The target is S-adenosylmethionine tRNA ribosyltransferase, or possibly one domain of it. The site considered here combines a helical surface with neighbouring loops and part of a strand.

Target sequence: MTDADIEDRIFALLALRQASVTICPSEVARSLVGEDGAWRDHMLQVRQVAQALAQHQRLRVTRGGVPVDATAPGGPIRLGLPRAEEGGAPTSDPAAAP

The starting design is a 77-residue minibinder: SEIERMLRYNFRKYVGKPKSFADLEQFVKDFKDWFFELLHLKKFKIDKSVERLIDRVLREEYERARRKLEERLRRAQ

On the target, the helices contribute Ser26, Arg30, Trp39, Arg40, Asp41, Met43, Leu44 and Arg47 to the site, the loops contribute Cys24, Gly74, Gly75 and Pro76, and the strand contributes Arg78. Every structure and outcome here is computed, and nothing has been measured. Each candidate is compared with the current lead, the best design so far, which at first is the starting design.

What happens with Trp34Ser, in the binder's second helix? The starting design cannot be placed reliably on the target, so Trp34 has no assignable partners. The substitution is predicted to be deleterious. The serine version has no dependable placement either, but trading a large aromatic ring for a small polar group plausibly removes packing surface and makes the helix less stable.

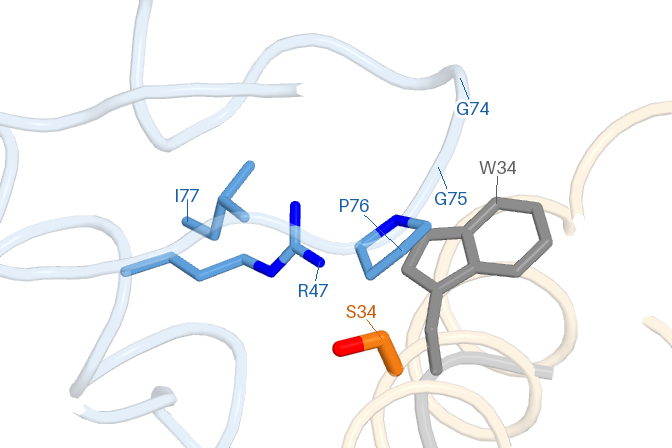
Trp34Ser is shown with the old side chain in gray, the new one in orange, and target Arg47, Gly74, Gly75, Pro76 and Ile77 in blue. The close-ups each come from a single predicted structure, whose polar contacts are dashed; a bond that most other predictions lack is treated as absent in the text.

How does His40Asn fare, further along the same helix? What the histidine touches is unknown. This candidate is predicted to be neutral, and the current lead stays as it is. Its position on the target remains uncertain. Histidine and asparagine can both donate and accept hydrogen bonds, which may make them interchangeable in this setting.

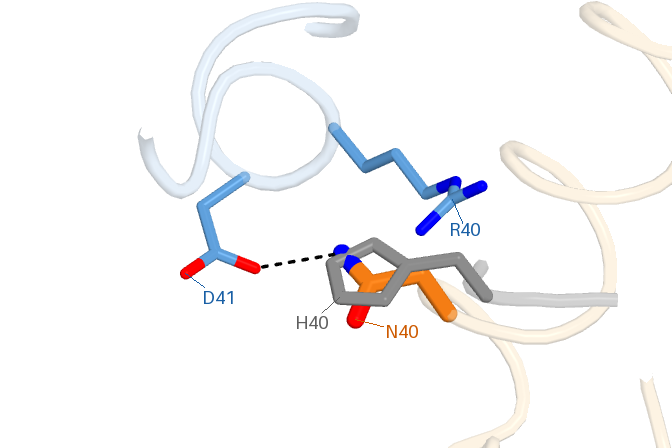
His40Asn is shown beside target Arg40 and Asp41.

What about His40Arg, which replaces that same histidine, its partners still undefined? Arginine is predicted to weaken binding. There are no trustworthy contacts to explain this, although a long, positively charged side chain could be unwelcome if it lies near target Arg40.

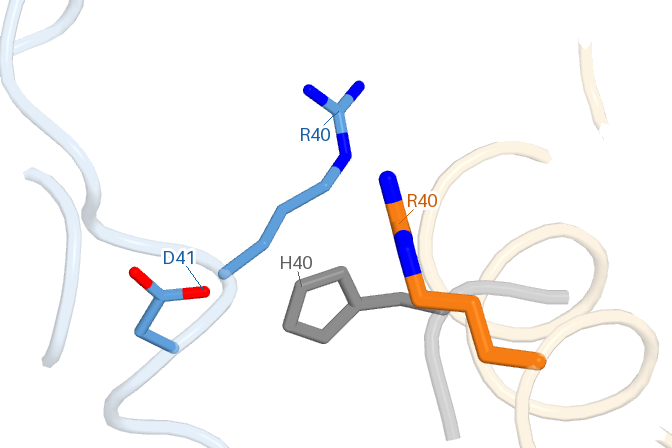
His40Arg is shown with target Arg40 and Asp41.

Does reversing a charge in a binder loop, with Lys17Glu, make a difference? No target contact can be assigned to Lys17. The prediction is essentially unchanged, and the substitution is not kept. The binder still lacks a settled orientation, and its indifference to the reversal suggests that this loop position has no important charged partner.

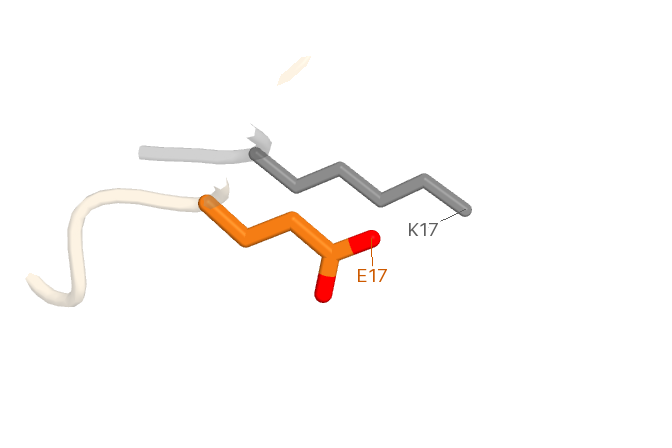
Lys17Glu is shown with no target residue close enough to draw.

What follows from Asp33Gly, in the second helix, where the aspartate's contacts are unresolved? Binding is predicted to weaken. The candidate offers no reliable interface to inspect. Glycine removes the carboxylate and also makes a helical backbone more flexible, and either change could be responsible.

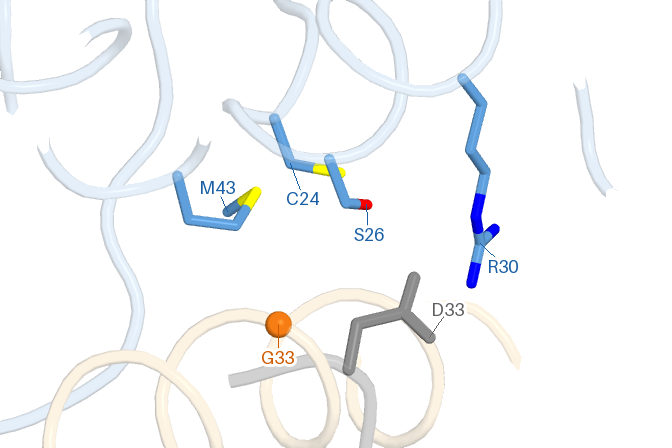
Asp33Gly appears with target Cys24, Ser26, Arg30 and Met43.

How does the binder respond to Phe31Asn, also in the second helix? Whether Phe31 meets the target cannot be told. The substitution is predicted to be deleterious, and the binding geometry stays undefined. Phenylalanine often fills space between helices, so a small polar amide may undermine the binder's own hydrophobic packing.

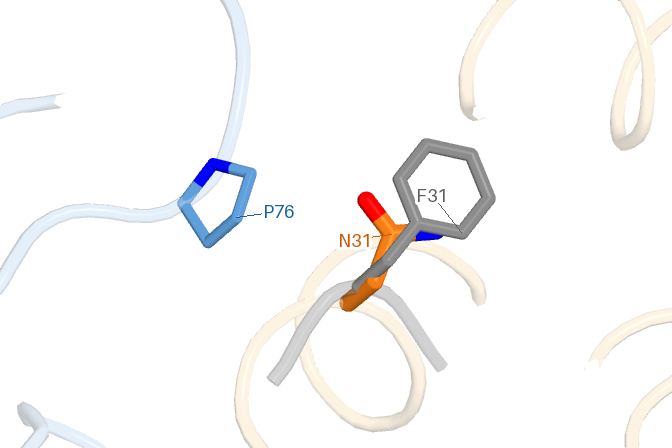
Phe31Asn is shown near target Pro76.

What does Asp33Gln do at the aspartate tried earlier, whose partners remain unknown? It is predicted to weaken binding, again without a credible arrangement of the complex. Glutamine suits helices well, so backbone flexibility cannot readily explain both this result and the glycine one. Both substitutions remove a short, negatively charged side chain, which is the likelier cause.

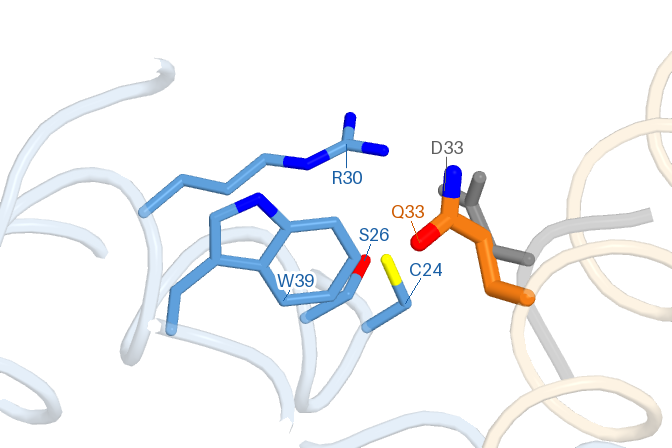
Asp33Gln appears with target Cys24, Ser26, Arg30 and Trp39.

What is the effect of Phe21Tyr, early in the second helix? The phenylalanine has no established target partner. The effect is predicted to be neutral, so the starting design remains the current lead. Placement is still unresolved, but tyrosine preserves the aromatic ring, and its added hydroxyl presumably finds little to help or hinder.

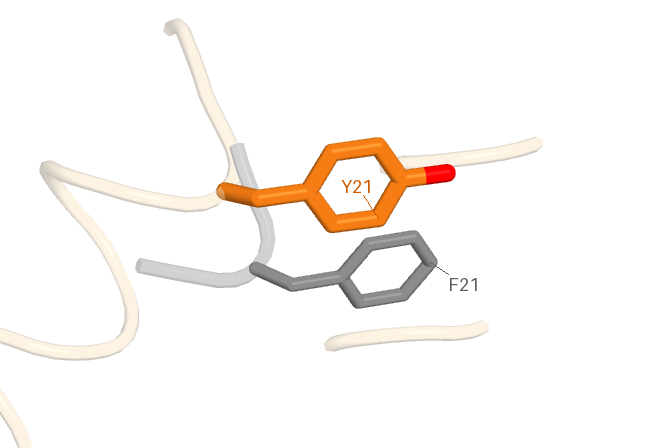
Phe21Tyr is shown without target residues, as none lies close enough.

How does Tyr14Thr, in the first helix, compare? The tyrosine's contacts cannot be specified. This substitution is predicted to strengthen binding, and the candidate becomes the current lead. The binder now takes a well-defined position, with its Thr14 resting against target Gly75. Glycine has no side chain and lets a partner come close to its backbone, so a compact threonine may fit where a bulky tyrosine obstructs the approach.

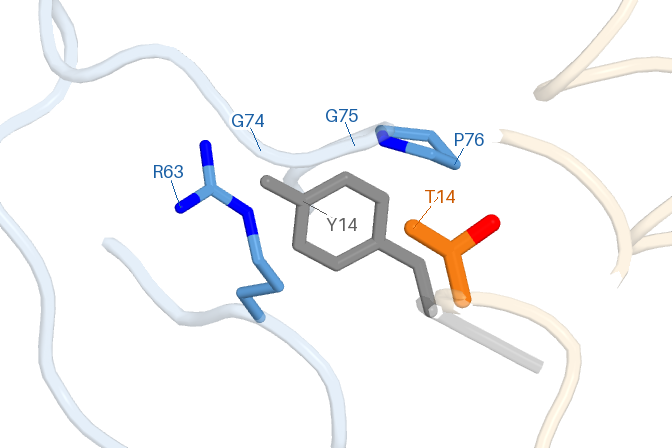
Tyr14Thr is shown with target Arg63, Gly74, Gly75 and Pro76.

What does His40Asn do now that the binder carries Thr14? In the current lead, His40 lies against target Arg40 and hydrogen-bonds to target Asp41. This time the substitution is predicted to be beneficial, and it is carried forward. Asn40 keeps the same interactions, while elsewhere binder Asp30 gains contact with target Cys24. The smaller side chain may let the helix settle a little differently, but the local contacts do not explain the gain. The same substitution can evidently rank differently in different backgrounds.

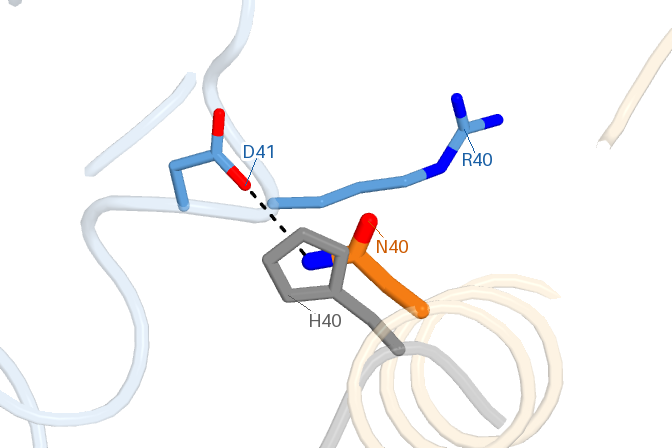
His40Asn is drawn next to target Arg40 and Asp41.

What comes of Phe36Glu, in the second helix, where the phenylalanine ring lies against target Arg40? Binding is predicted to strengthen greatly, and Glu36 joins Thr14 and Asn40 in the current lead. The glutamate still packs against target Arg40 and now forms a salt bridge with it as well. Its methylene groups probably preserve some of the ring's contact, while its carboxylate supplies the opposite charge that phenylalanine lacks.

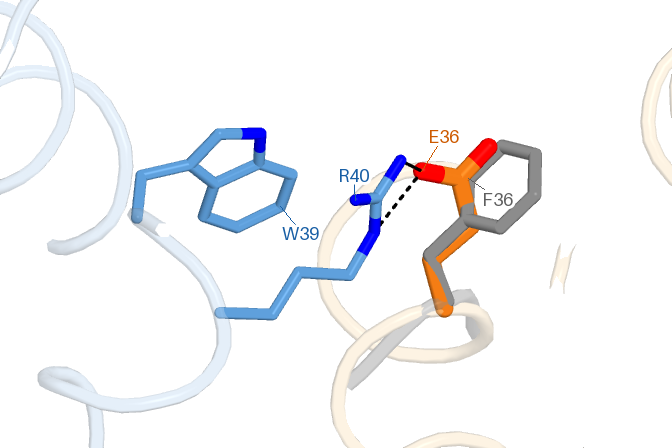
Phe36Glu is shown with target Trp39 and Arg40.

How does Glu37Pro fare at the next position? Binder Glu37 presses against target Met43 and forms a salt bridge with target Arg47. The substitution is predicted to be strongly deleterious. The candidate can no longer be positioned with confidence. Proline removes the charge, and it also lacks the backbone amide hydrogen that a helix needs, so lost pairing and a distorted helix may both contribute.

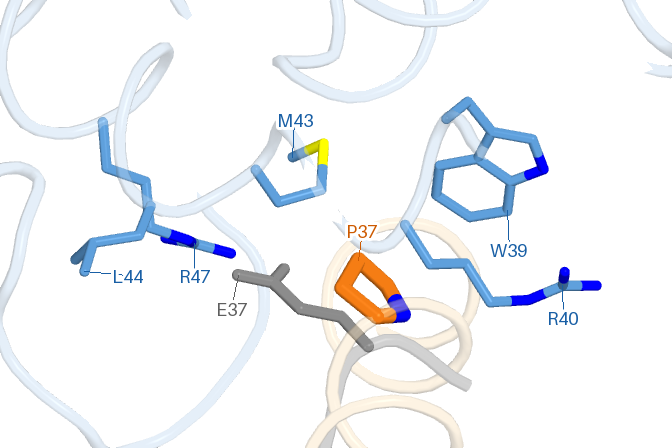
Glu37Pro is overlaid on the current lead's pose, with target Trp39, Arg40, Met43, Leu44 and Arg47.

What about Asn40Ser, given that the asparagine touches target Arg40 and hydrogen-bonds to target Asp41? Serine is predicted to weaken binding sharply. It only grazes target Asp41, and both the hydrogen bond and the packing are gone. Polarity alone seems insufficient here, as serine is probably too short to span the gap that asparagine and histidine bridge.

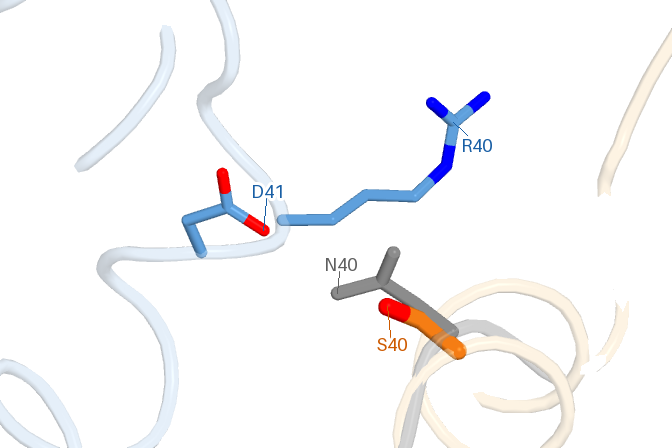
Asn40Ser appears beside target Arg40 and Asp41.

What happens if Asn40His restores the original residue, in place of the asparagine that engages target Arg40 and Asp41? The exchange is predicted to be neutral, so the current lead keeps Asn40. Histidine packs against both target residues and retains the hydrogen bond to Asp41. With binder Glu36 present, asparagine's earlier advantage is no longer apparent. A reasonable reading is that this position suits a medium-sized hydrogen-bonding group, with serine too short and arginine too long or too positive.

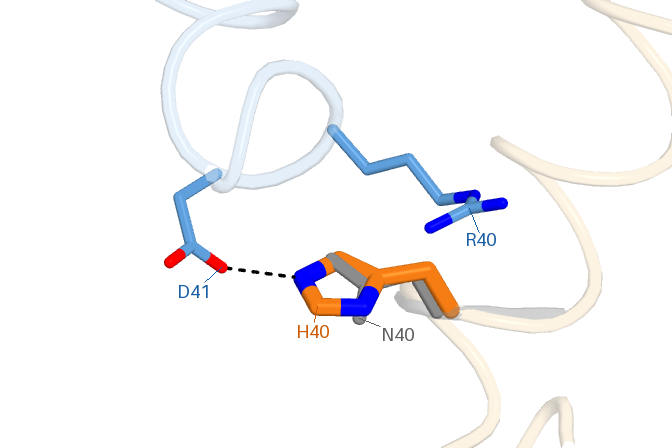
Asn40His is shown alongside target Arg40 and Asp41.

How does Thr14Asn affect the first helix's contact with the target, where threonine rests on target Gly75? The candidate is predicted to bind more weakly. Asn14 hydrogen-bonds to the backbone of target Gly74 and touches target Pro76. Elsewhere, binder Trp34 gains contact with target Gly74, while binder Asp30 loses contact with target Pro76. These shifts suggest a less favorable seating against the loop, for which a new hydrogen bond need not compensate.

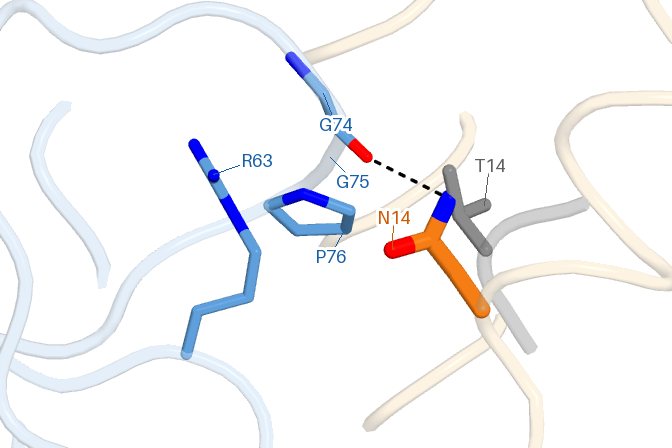
Thr14Asn is drawn with target Arg63, Gly74, Gly75 and Pro76.

What does Asp30Arg do in the second helix? The aspartate sits against target Cys24, Pro76 and Arg78, forming a salt bridge with the last. A large weakening of binding is predicted, and the complex loses its well-defined arrangement. The likely reason is that attraction to target Arg78 turns into repulsion, although arginine's bulk could also crowd a spot that accommodates a short side chain.

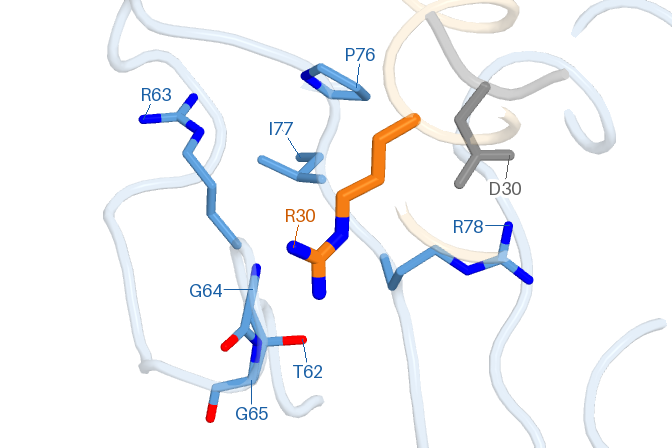
Asp30Arg is overlaid on the current lead's pose, with target residues including Arg63, Pro76, Ile77 and Arg78.

What is the result of Glu37Leu, which replaces the glutamate that contacts target Met43 and pairs with target Arg47? It is predicted to be highly deleterious, leaving no dependable placement. Leucine favors helices and could in principle pack against methionine, yet it fares badly, as proline does. Loss of the salt bridge to target Arg47 is the simplest explanation that covers both.

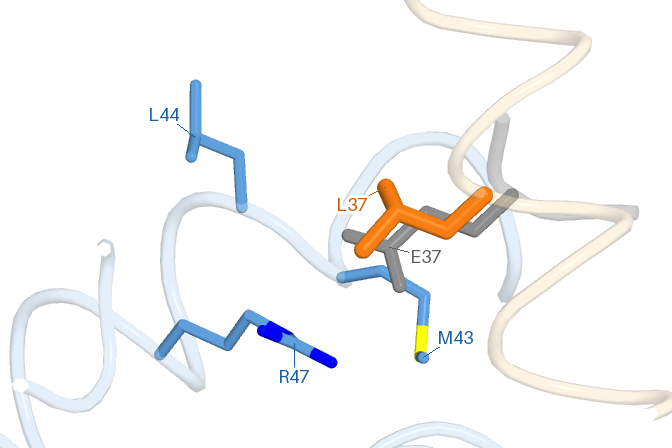
Glu37Leu is shown with target Met43, Leu44 and Arg47.

How does Glu51Arg fare in the third helix, where the glutamate only brushes target Arg40? The substitution is predicted to weaken binding. Arg51 makes no persistent contact with the target, and binder Asp30 loses its packing against target Arg78. Charges act beyond touching distance, so making the binder more positive near an arginine-rich surface may carry a cost even at the edge of the interface.

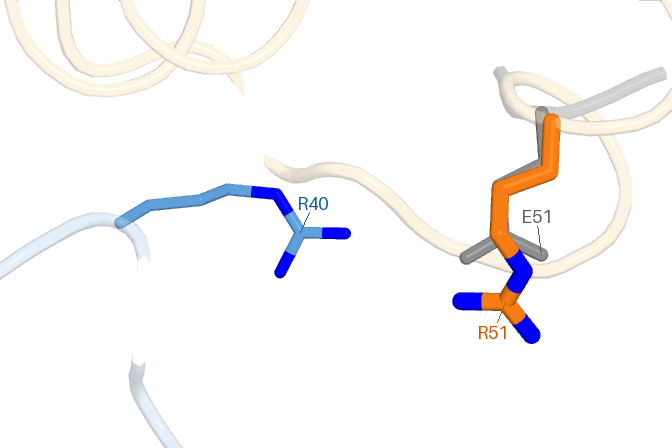
Glu51Arg appears with target Arg40.

What follows from Trp34Met? In the current lead, the tryptophan lies against target Gly75 and Pro76 and hydrogen-bonds to the backbone of Gly75. Methionine is predicted to be severely deleterious, and the binder's position becomes uncertain. Although hydrophobic, methionine has neither the broad, flat ring nor the NH donor of tryptophan. Serine lacks the ring and the reach as well, so both results suggest that this loop favors packing and backbone hydrogen bonding from the same large side chain.

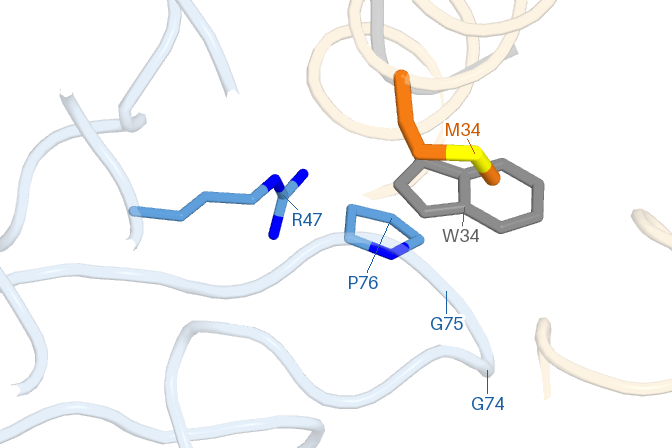
Trp34Met is overlaid on the current lead's pose, with target Arg47, Gly74, Gly75 and Pro76.

The best design of the series carries Tyr14Thr, Phe36Glu and His40Asn. It is predicted to bind far more strongly than the starting design, and its interface is modelled with confidence.

Its sequence is: SEIERMLRYNFRKTVGKPKSFADLEQFVKDFKDWFEELLNLKKFKIDKSVERLIDRVLREEYERARRKLEERLRRAQ

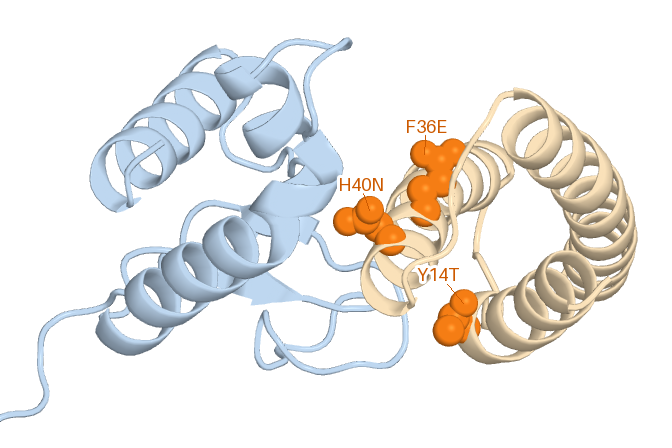
The whole final complex is shown with the target in pale blue, the binder in pale orange, and the side chains that differ from the start as orange spheres.

Against this target, the predictions favor a binder helix that presents acidic side chains to the site's arginines. Binder Asp30 pairs with target Arg78, binder Asp33 with target Arg30, binder Glu36 with target Arg40, and binder Glu37 with target Arg47. These residues provide fit as well as charge: binder Asp33, for example, also hydrogen-bonds to target Ser26 and lies against target Trp39.

At the target's glycine and proline loop, the favored binder residues are tryptophan at position 34, for its ring and its hydrogen bond to the backbone, and a compact threonine at position 14. Binder position 40 does best with asparagine or histidine, either of which reaches target Asp41. Binder Gln26, Phe27 and Ile46 add packing against target Arg78, Pro76 and Arg40, respectively, although no candidate tests their importance.

The predictions argue against placing arginine at binder positions 30, 40 or 51, giving up the acids at 33 or 37, shortening position 40 to serine, or replacing the aromatic residues at 31 and 34 with the smaller side chains tried. Glycine and proline are also best kept out of the contact helix. What they favor overall is an intact, acidic helical face, supported by side chains that fit closely against the target's exposed loop backbone.